# Designing a minibinder for a Dictyobacter N-acetyltransferase domain

The target is an N-acetyltransferase domain-containing protein from Dictyobacter. Its site spans helices, strands and loops, mixing aromatic and charged side chains.

Target sequence: MPDLIFSPLDAEEYSRYQDWFHDPELSRRINYPDTVWFNYITTSPHVYTWMIYADVGPLGVIQFEKDHGRACFSIAVNPRLRGQGYGKLMMRAFLNRPEVQEVACLHAGVEYDNQPSMRCLQAVGFTMLNPVPDEHGFIEFIYTANAAPPGASQTEAYTA

Starting 65-residue binder: MKTYVIYRRPSTGKRFAEEVDENGELYINYKLSQLYIQYLLDNVPKVPLDESDDDDVEVLATVQF

Backbone model:
């Protein structure tokens, strides 16, 4: 198990994260983290934003937002480390966090032309809700964090 | 300076934003979460609304920052 460190995104990490947005692919997929966004993530109690570190340095940023039993997130892989399996690694660690375990399900929208992200989500247990992109080109994925394995289905029936 | 025009689609109740790009063109930004859009509505100064299109959308606010 690689040791990943989830560091809350403070001013130092924020400046580092902004620098990644010289990368055209990241900028196309994720909104630029301007100061209004930074105030949002630092003052909103249901928003968790981490820069995630490994031995090789910063792997990426995950922003996780809880809305009373449902949640959504975004993930940005460090552009210098793209295509090396770090997205999958971060996602597995993220899904094991206590903050994530509290919610019934996670939602993610992925643009229809972002096949690497779709493969990453499916590899860690997300399922596609509808294979047809919505009117804006997004395919919705869902992960049921509290879904029990077959032998524990009675526990999940209780959570309703 | 960034400008969003924030809309609500009555059929779904979902909110979205159009961003004015560097060329003055409107671009819908579907990557904003509902919580973040609510944060903008609650915490960012609004430019006065004058008129809206009533077809498929309801204009909620214009914000600049």
């Amino acid at each position: 198990m690689p040791d990943l460190i989830f560091s809350p995104l403070d001013a130092e990490e924020y400046s580092r994260y902004q620098d990644w947005f010289h990368d055209p692919e990241l900028s196309r997929r994720i909104n630029y983290p301007d100061t209004v966004w930074f105030n949002y993530i630092t003052t909103s109690p249901h928003v968790y934003t981490w820069m995630i570190y490994a031995d090789v340095g910063p792997l990426g940023v995950i922003q996780f937002e809880k809305d009373h039993g449902r949640a959504c997130f975004s993930i940005a892989v460090n552009p210098r480390l793209r295509g090396q399996g770090y997205g999958k690694l971060m996602m597995r660690a993220f899904l094991n966090r206590p903050e994530v375990q509290e919610v019934a399900c996670l939602h993610a929208g992925v643009e229809y032309d972002n096949q690497p992200s779709m493969r990453c989500l499916q590899a860690v247990g997300f399922t596609m809700l509808n294979p047809v992109p919505d009117e804006h080109g997004f395919i919705e994925f869902i992960y049921t964090a509290n879904a029990a394995p077959p032998g524990a289905s009675q526990t999940e029936a209780y959570t309703a | 300076m960034k400008t969003y025009v924030i809309y609500r689609r009555p059929s779904t109740g979902k909110r979205f934003a159009e961003e004015v790009d560097e060329n003055g063109e409107l671009y819908i930004n579907y990557k904003l979460s509902q919580l973040y859009i609510q944060y903008l509505l609650d915490n960012v100064p609004k430019v006065p609304l004058d008129e809206s299109d009533d077809d498929d959308v309801e204009v909620l606010a214009t914000v600049q920052f």

Initially, binder residues 29–33 form a loop against the target, and the following helix lays Tyr36 and Tyr39 on target Tyr40. All structures and outcomes here are computed rather than measured, so real binding may differ. The incumbent is the best design so far.

## Trial 1: K31L+L32F+V44R

Problem: Is this variant predicted to outperform the starting design?

Solution: No, it underperforms badly and cannot be placed reliably. Binder Lys31 originally hydrogen-bonds to the backbone of target Arg28, which leucine's side chain cannot do. The changes at the marginal contacts, binder Leu32 and Val44, may also contribute.

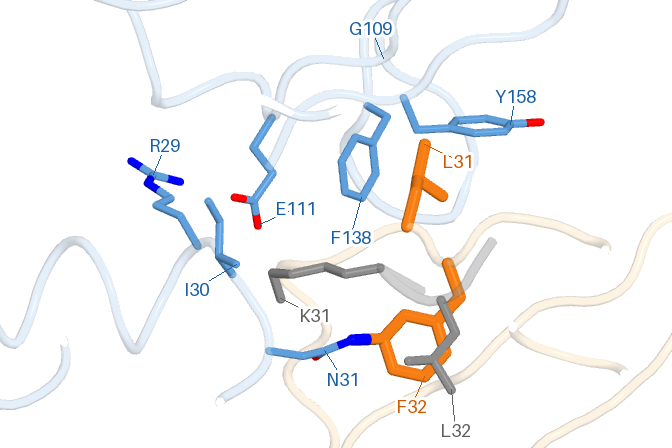
K31L+L32F near target Arg29, Asn31 and Glu111, with old side chains gray, new ones orange and target residues blue. The close-ups each come from a single predicted structure, whose polar contacts are dashed; the text counts only contacts that most of the models share.

## Trial 2: Y27K

Problem: Does Y27K cost any predicted binding?

Solution: No, it gains and becomes the incumbent. Neither side chain at this strand position steadily touches the target, suggesting an indirect effect. Binder Lys2 and Tyr4 replace Asn29 in hydrogen-bonding to target Asn31, while target His136 trades binder Tyr30 for Glu18.

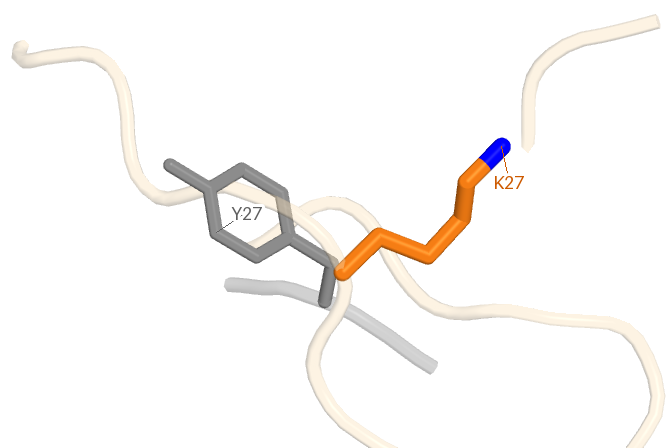
Y27K, with no target residue close enough to draw.

## Trial 3: Y4D+E18Y+N29Q

Problem: After these changes, does predicted binding go down?

Solution: Yes, steeply. Binder positions 18 and 29 still hydrogen-bond to target His136, but the shorter Asp4 loses target Asn31. Binder Tyr30 also releases target Ser27 and Arg29. Either loss could matter.

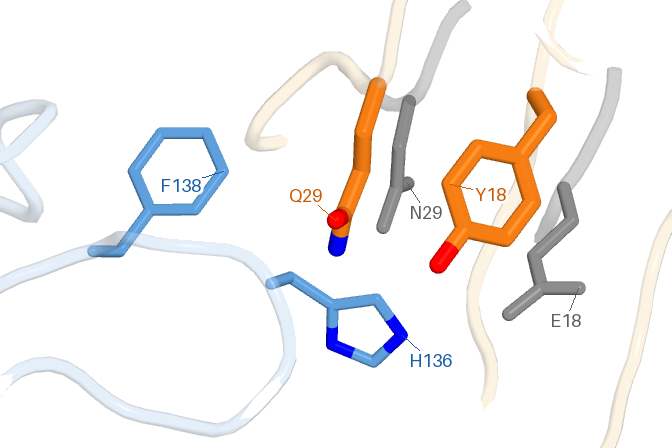
E18Y+N29Q near target His136 and Phe138.

## Trial 4: R9T+S33V+Y39F

Problem: Is this variant expected to outperform the incumbent?

Solution: No, it falls far behind, with no dependable placement. The changes remove binder Arg9's charge, which pairs with target Glu135, and the hydroxyls of binder Ser33 and Tyr39, residues that contact target Glu65 and Tyr40 respectively. Lost polar pairing is a plausible cause.

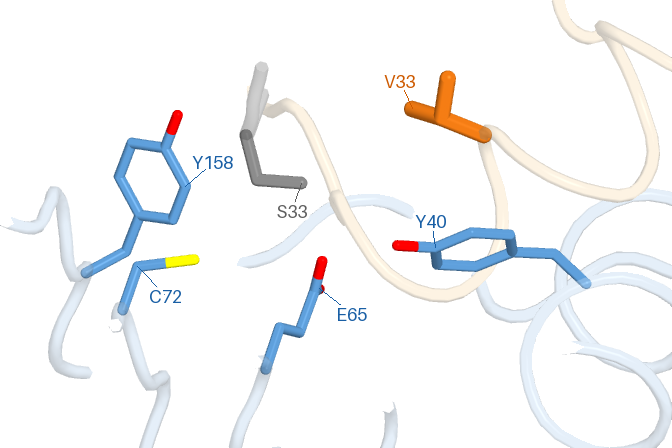
S33V laid onto the earlier pose, near target Tyr40 and Glu65.

## Trial 5: L26K+I28P+D50E

Problem: Do these changes cost any predicted binding?

Solution: No, it holds, and the incumbent stays. None of these positions makes steady contact, but the binder shifts. Its Asn29, Tyr30 and Lys31 gain contacts while its first strand loses some, perhaps an even trade.

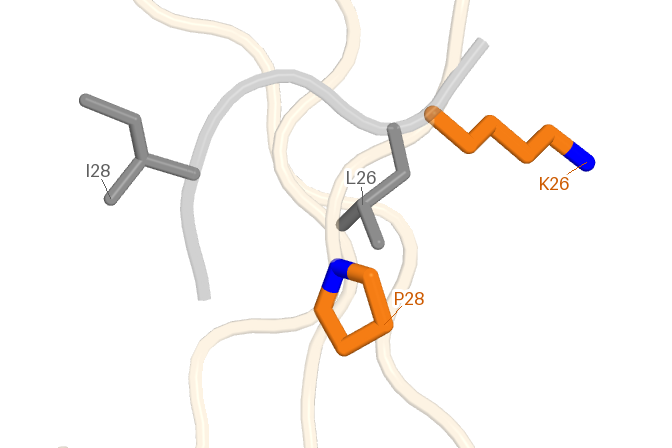
L26K+I28P, with the old binder laid onto the new pose and no target residue nearby.

## Trial 6: R9K+Y30T+L40V

Problem: Does modelled binding drop after these changes?

Solution: Yes, sharply. Binder Lys9 preserves the salt bridge to target Glu135, and position 40 remains marginal. Binder Tyr30 rests against target Arg29, Ile30 and Asn31, which threonine only grazes, so lost bulk may matter. Binder Lys2 and Tyr4 also lose polar contacts.

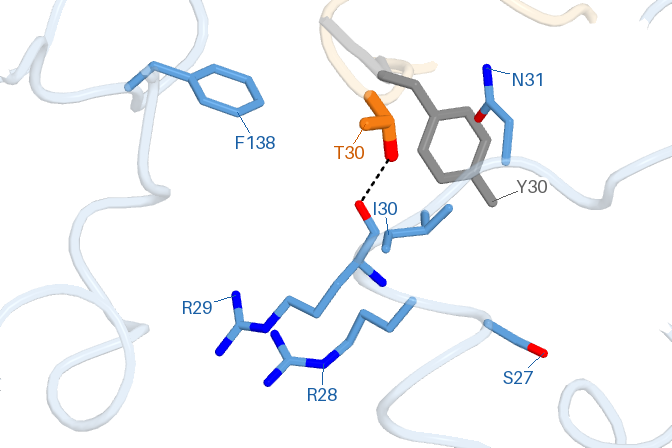
Y30T near target Ser27, Arg29, Ile30 and Asn31.

## Trial 7: E25N+L26K+L49Y

Problem: Is this variant predicted to bind better than the incumbent?

Solution: Yes, and all three changes carry forward, though none steadily contacts the target. The binder shifts, reconnecting its Asn29 to target Asn31 and its Tyr30 to target His136 while shedding first-strand contacts. Trial 5 makes a similar trade without benefit, so contacts alone do not explain the gain.

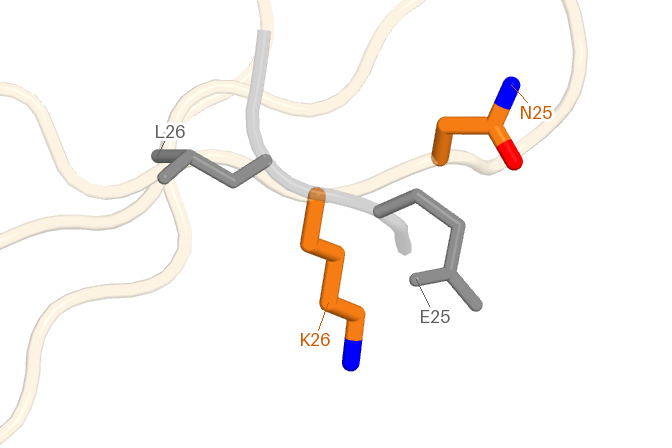
E25N+L26K, with no target residue within drawing range.

## Trial 8: V20K+N29P+L35F

Problem: Do these changes carry a cost in predicted binding?

Solution: Yes, it weakens. Binder Phe35 touches more target residues than leucine, but Pro29 cannot keep the hydrogen bond to target Asn31. The binder shifts, and its Tyr30 leaves target His136 and Phe138. Proline may distort the loop; binder position 20 makes no steady contact.

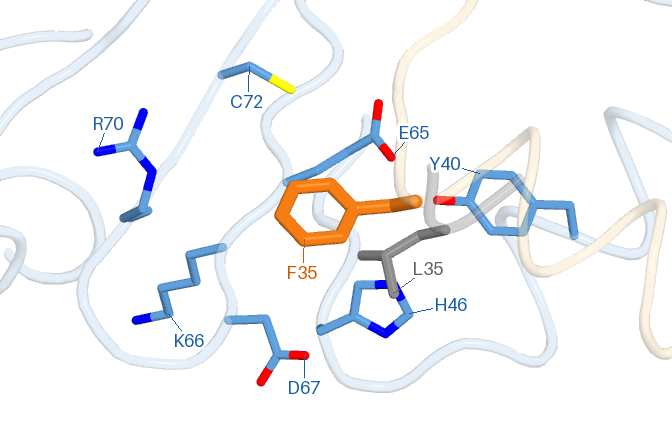
L35F near target His46, Glu65, Asp67 and Cys72.

## Trial 9: D50E

Problem: After D50E, does predicted binding go down?

Solution: No, it stays level, and the incumbent remains. This binder loop position keeps its charge and stays off the interface. Binder Lys14 approaches the like-charged target Arg70 without evident penalty.

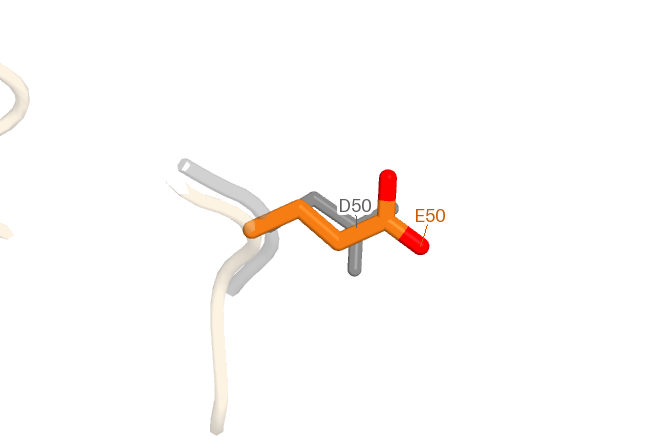
D50E, with no target residue nearby.

## Trial 10: P10K+R15M+D50E

Problem: Does this variant outperform the incumbent in modelled binding?

Solution: Yes, and it becomes the new incumbent. None of the three positions steadily touches the target, leaving the gain unexplained by contacts. Since D50E alone is neutral, P10K, R15M or the combination probably accounts for it.

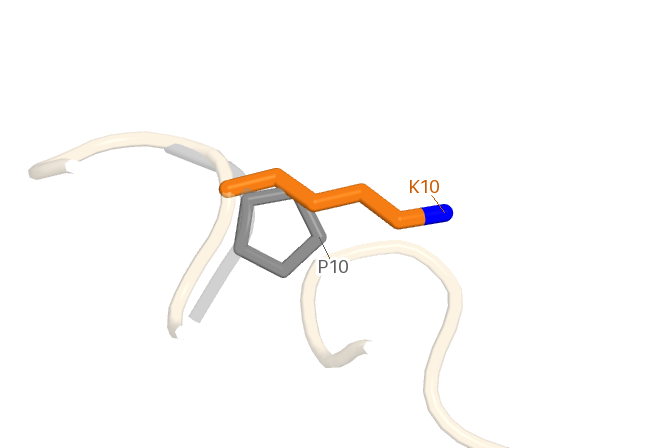
P10K, with no target residue close enough to show.

## Trial 11: S33Y+Y39R+F65Y

Problem: Do these changes cost any predicted binding?

Solution: Yes, a great deal, and no reliable complex emerges. Tyrosine may be too large where binder Ser33 hydrogen-bonds to target Glu65. The other changes add polarity where binder Tyr39 and Phe65 lie against target Tyr40 and Val36, so blame cannot be assigned singly.

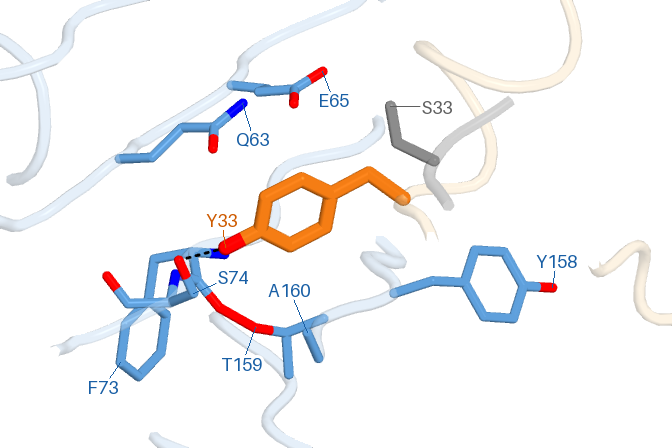
S33Y near target Gln63, Glu65 and Tyr158.

## Trial 12: K14R+N29L+L35F

Problem: Is binding expected to fall after these changes?

Solution: Yes, it falls. Binder Arg14 forms a salt bridge with target Glu156 but sits near the positive target Arg70. Binder Phe35 again broadens its contacts. Target Asn31, however, loses hydrogen bonds to binder position 29 and the Lys31 backbone, possibly outweighing those additions.

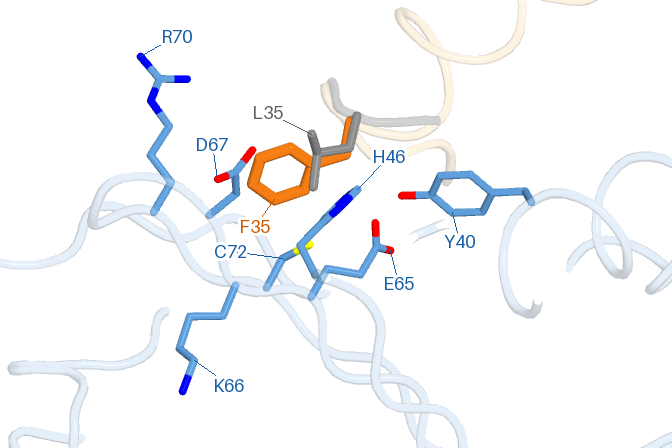
L35F near target His46, Asp67, Arg70 and Cys72.

## Trial 13: Y30D

Problem: Is Y30D predicted to outperform the incumbent?

Solution: No, it underperforms. Binder Asp30 still touches target His136 and Phe138 but lacks Tyr30's hydrogen bonds to target His136 and Tyr158. Binder Lys31 also loses its bond to target Arg29. This isolated change suggests that the aromatic patch suits a large ring better than a short acid.

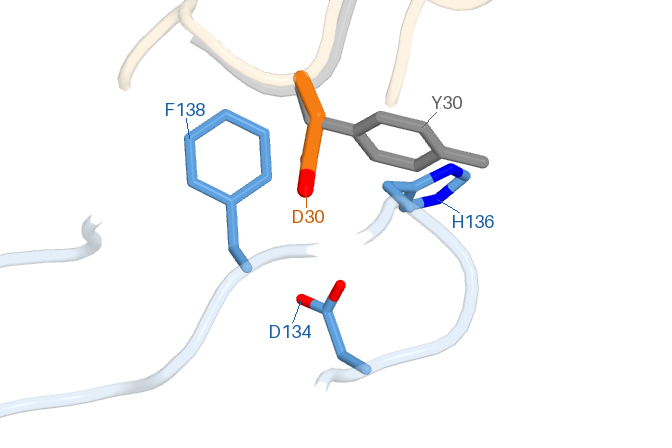
Y30D near target Asp134, His136 and Phe138.

## Trial 14: Y30L+Y36L+L40I

Problem: Do these changes sacrifice any modelled binding?

Solution: Yes, it declines. Binder Leu30 keeps the packing but not the hydrogen bonds, Leu36 loses target Trp37, and binder position 40 still only brushes target Val36. Binder Lys2 also loses target Asp34. Hydrophobicity alone seems a poor substitute for this pair of tyrosines.

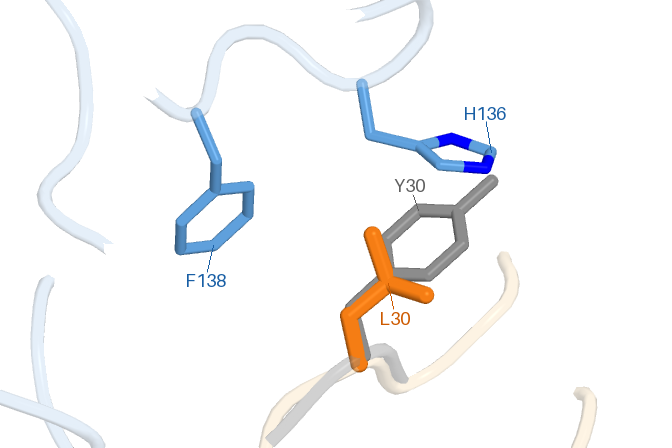
Y30L near target His136 and Phe138.

## Trial 15: K14Q+L35M+Y36R

Problem: After these changes, does predicted binding go down?

Solution: Yes, by a wide margin. Binder Gln14 makes no steady contact, while Met35 spreads along target residues 65–67. Binder Arg36 still meets target Trp37 and Tyr40, but its charge and flexibility may seat the helix differently. That could explain why binder Tyr30 and Lys31 lose backbone hydrogen bonds.

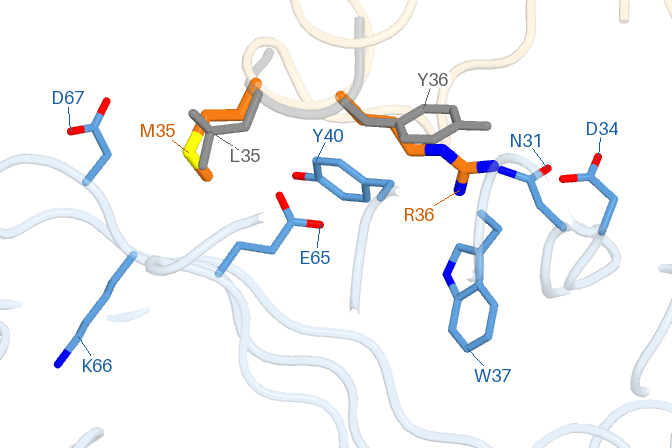
L35M+Y36R near target Trp37, Tyr40, Glu65 and Asp67.

## Trial 16: L35Q

Problem: Does L35Q cost any predicted binding?

Solution: No, it holds, and the incumbent stays. On the binder's helix, Gln35 keeps touching target Asp67 and adds hydrogen bonds to target Tyr40 and Glu65. These may merely repay the cost of removing water from the amide.

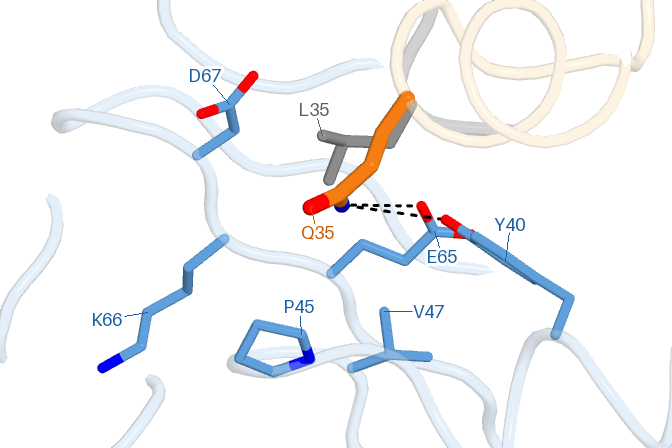
L35Q near target Tyr40, Glu65 and Asp67.

## What this target wants

The best design comes from trial 10. It carries P10K+R15M+E25N+L26K+Y27K+L49Y+D50E and is predicted to bind far better than the start.

Final sequence: MKTYVIYRRKSTGKMFAEEVDENGNKKINYKLSQLYIQYLLDNVPKVPYEESDDDDVEVLATVQF

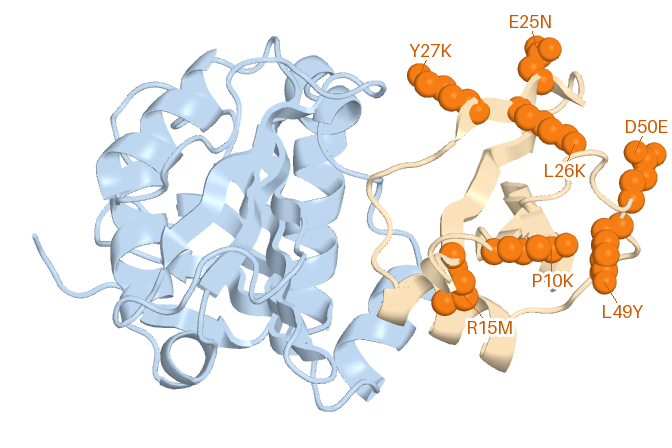
The final complex, with the target pale blue, the binder pale orange and changed side chains as orange spheres.

The predictions favor keeping the original interface side chains and varying positions outside it, where every retained change lies.

In the binder's loop, they favor an amide at Asn29 for target Asn31, a hydrogen-bonding aromatic at Tyr30 for target His136 and Phe138, and a small hydroxyl at Ser33 for target Glu65. The binder's long, positive Lys31 reaches target Glu111 and the backbone of target Arg28 and Arg29.

Beyond the loop, they favor aromatic binder Tyr36 and Tyr39 against the target's Trp37 and Tyr40 patch. Binder Phe65 covers target Val36, and binder Lys2 pairs with target Asp34. Binder position 35 accepts leucine or glutamine.

The predictions disfavor removing the loop's hydrogen bonds, enlarging Ser33 or replacing the interface tyrosines, and extra contacts alone promise no gain. Among these interface positions, only 30 and 35 are tested singly, so the other preferences remain tentative.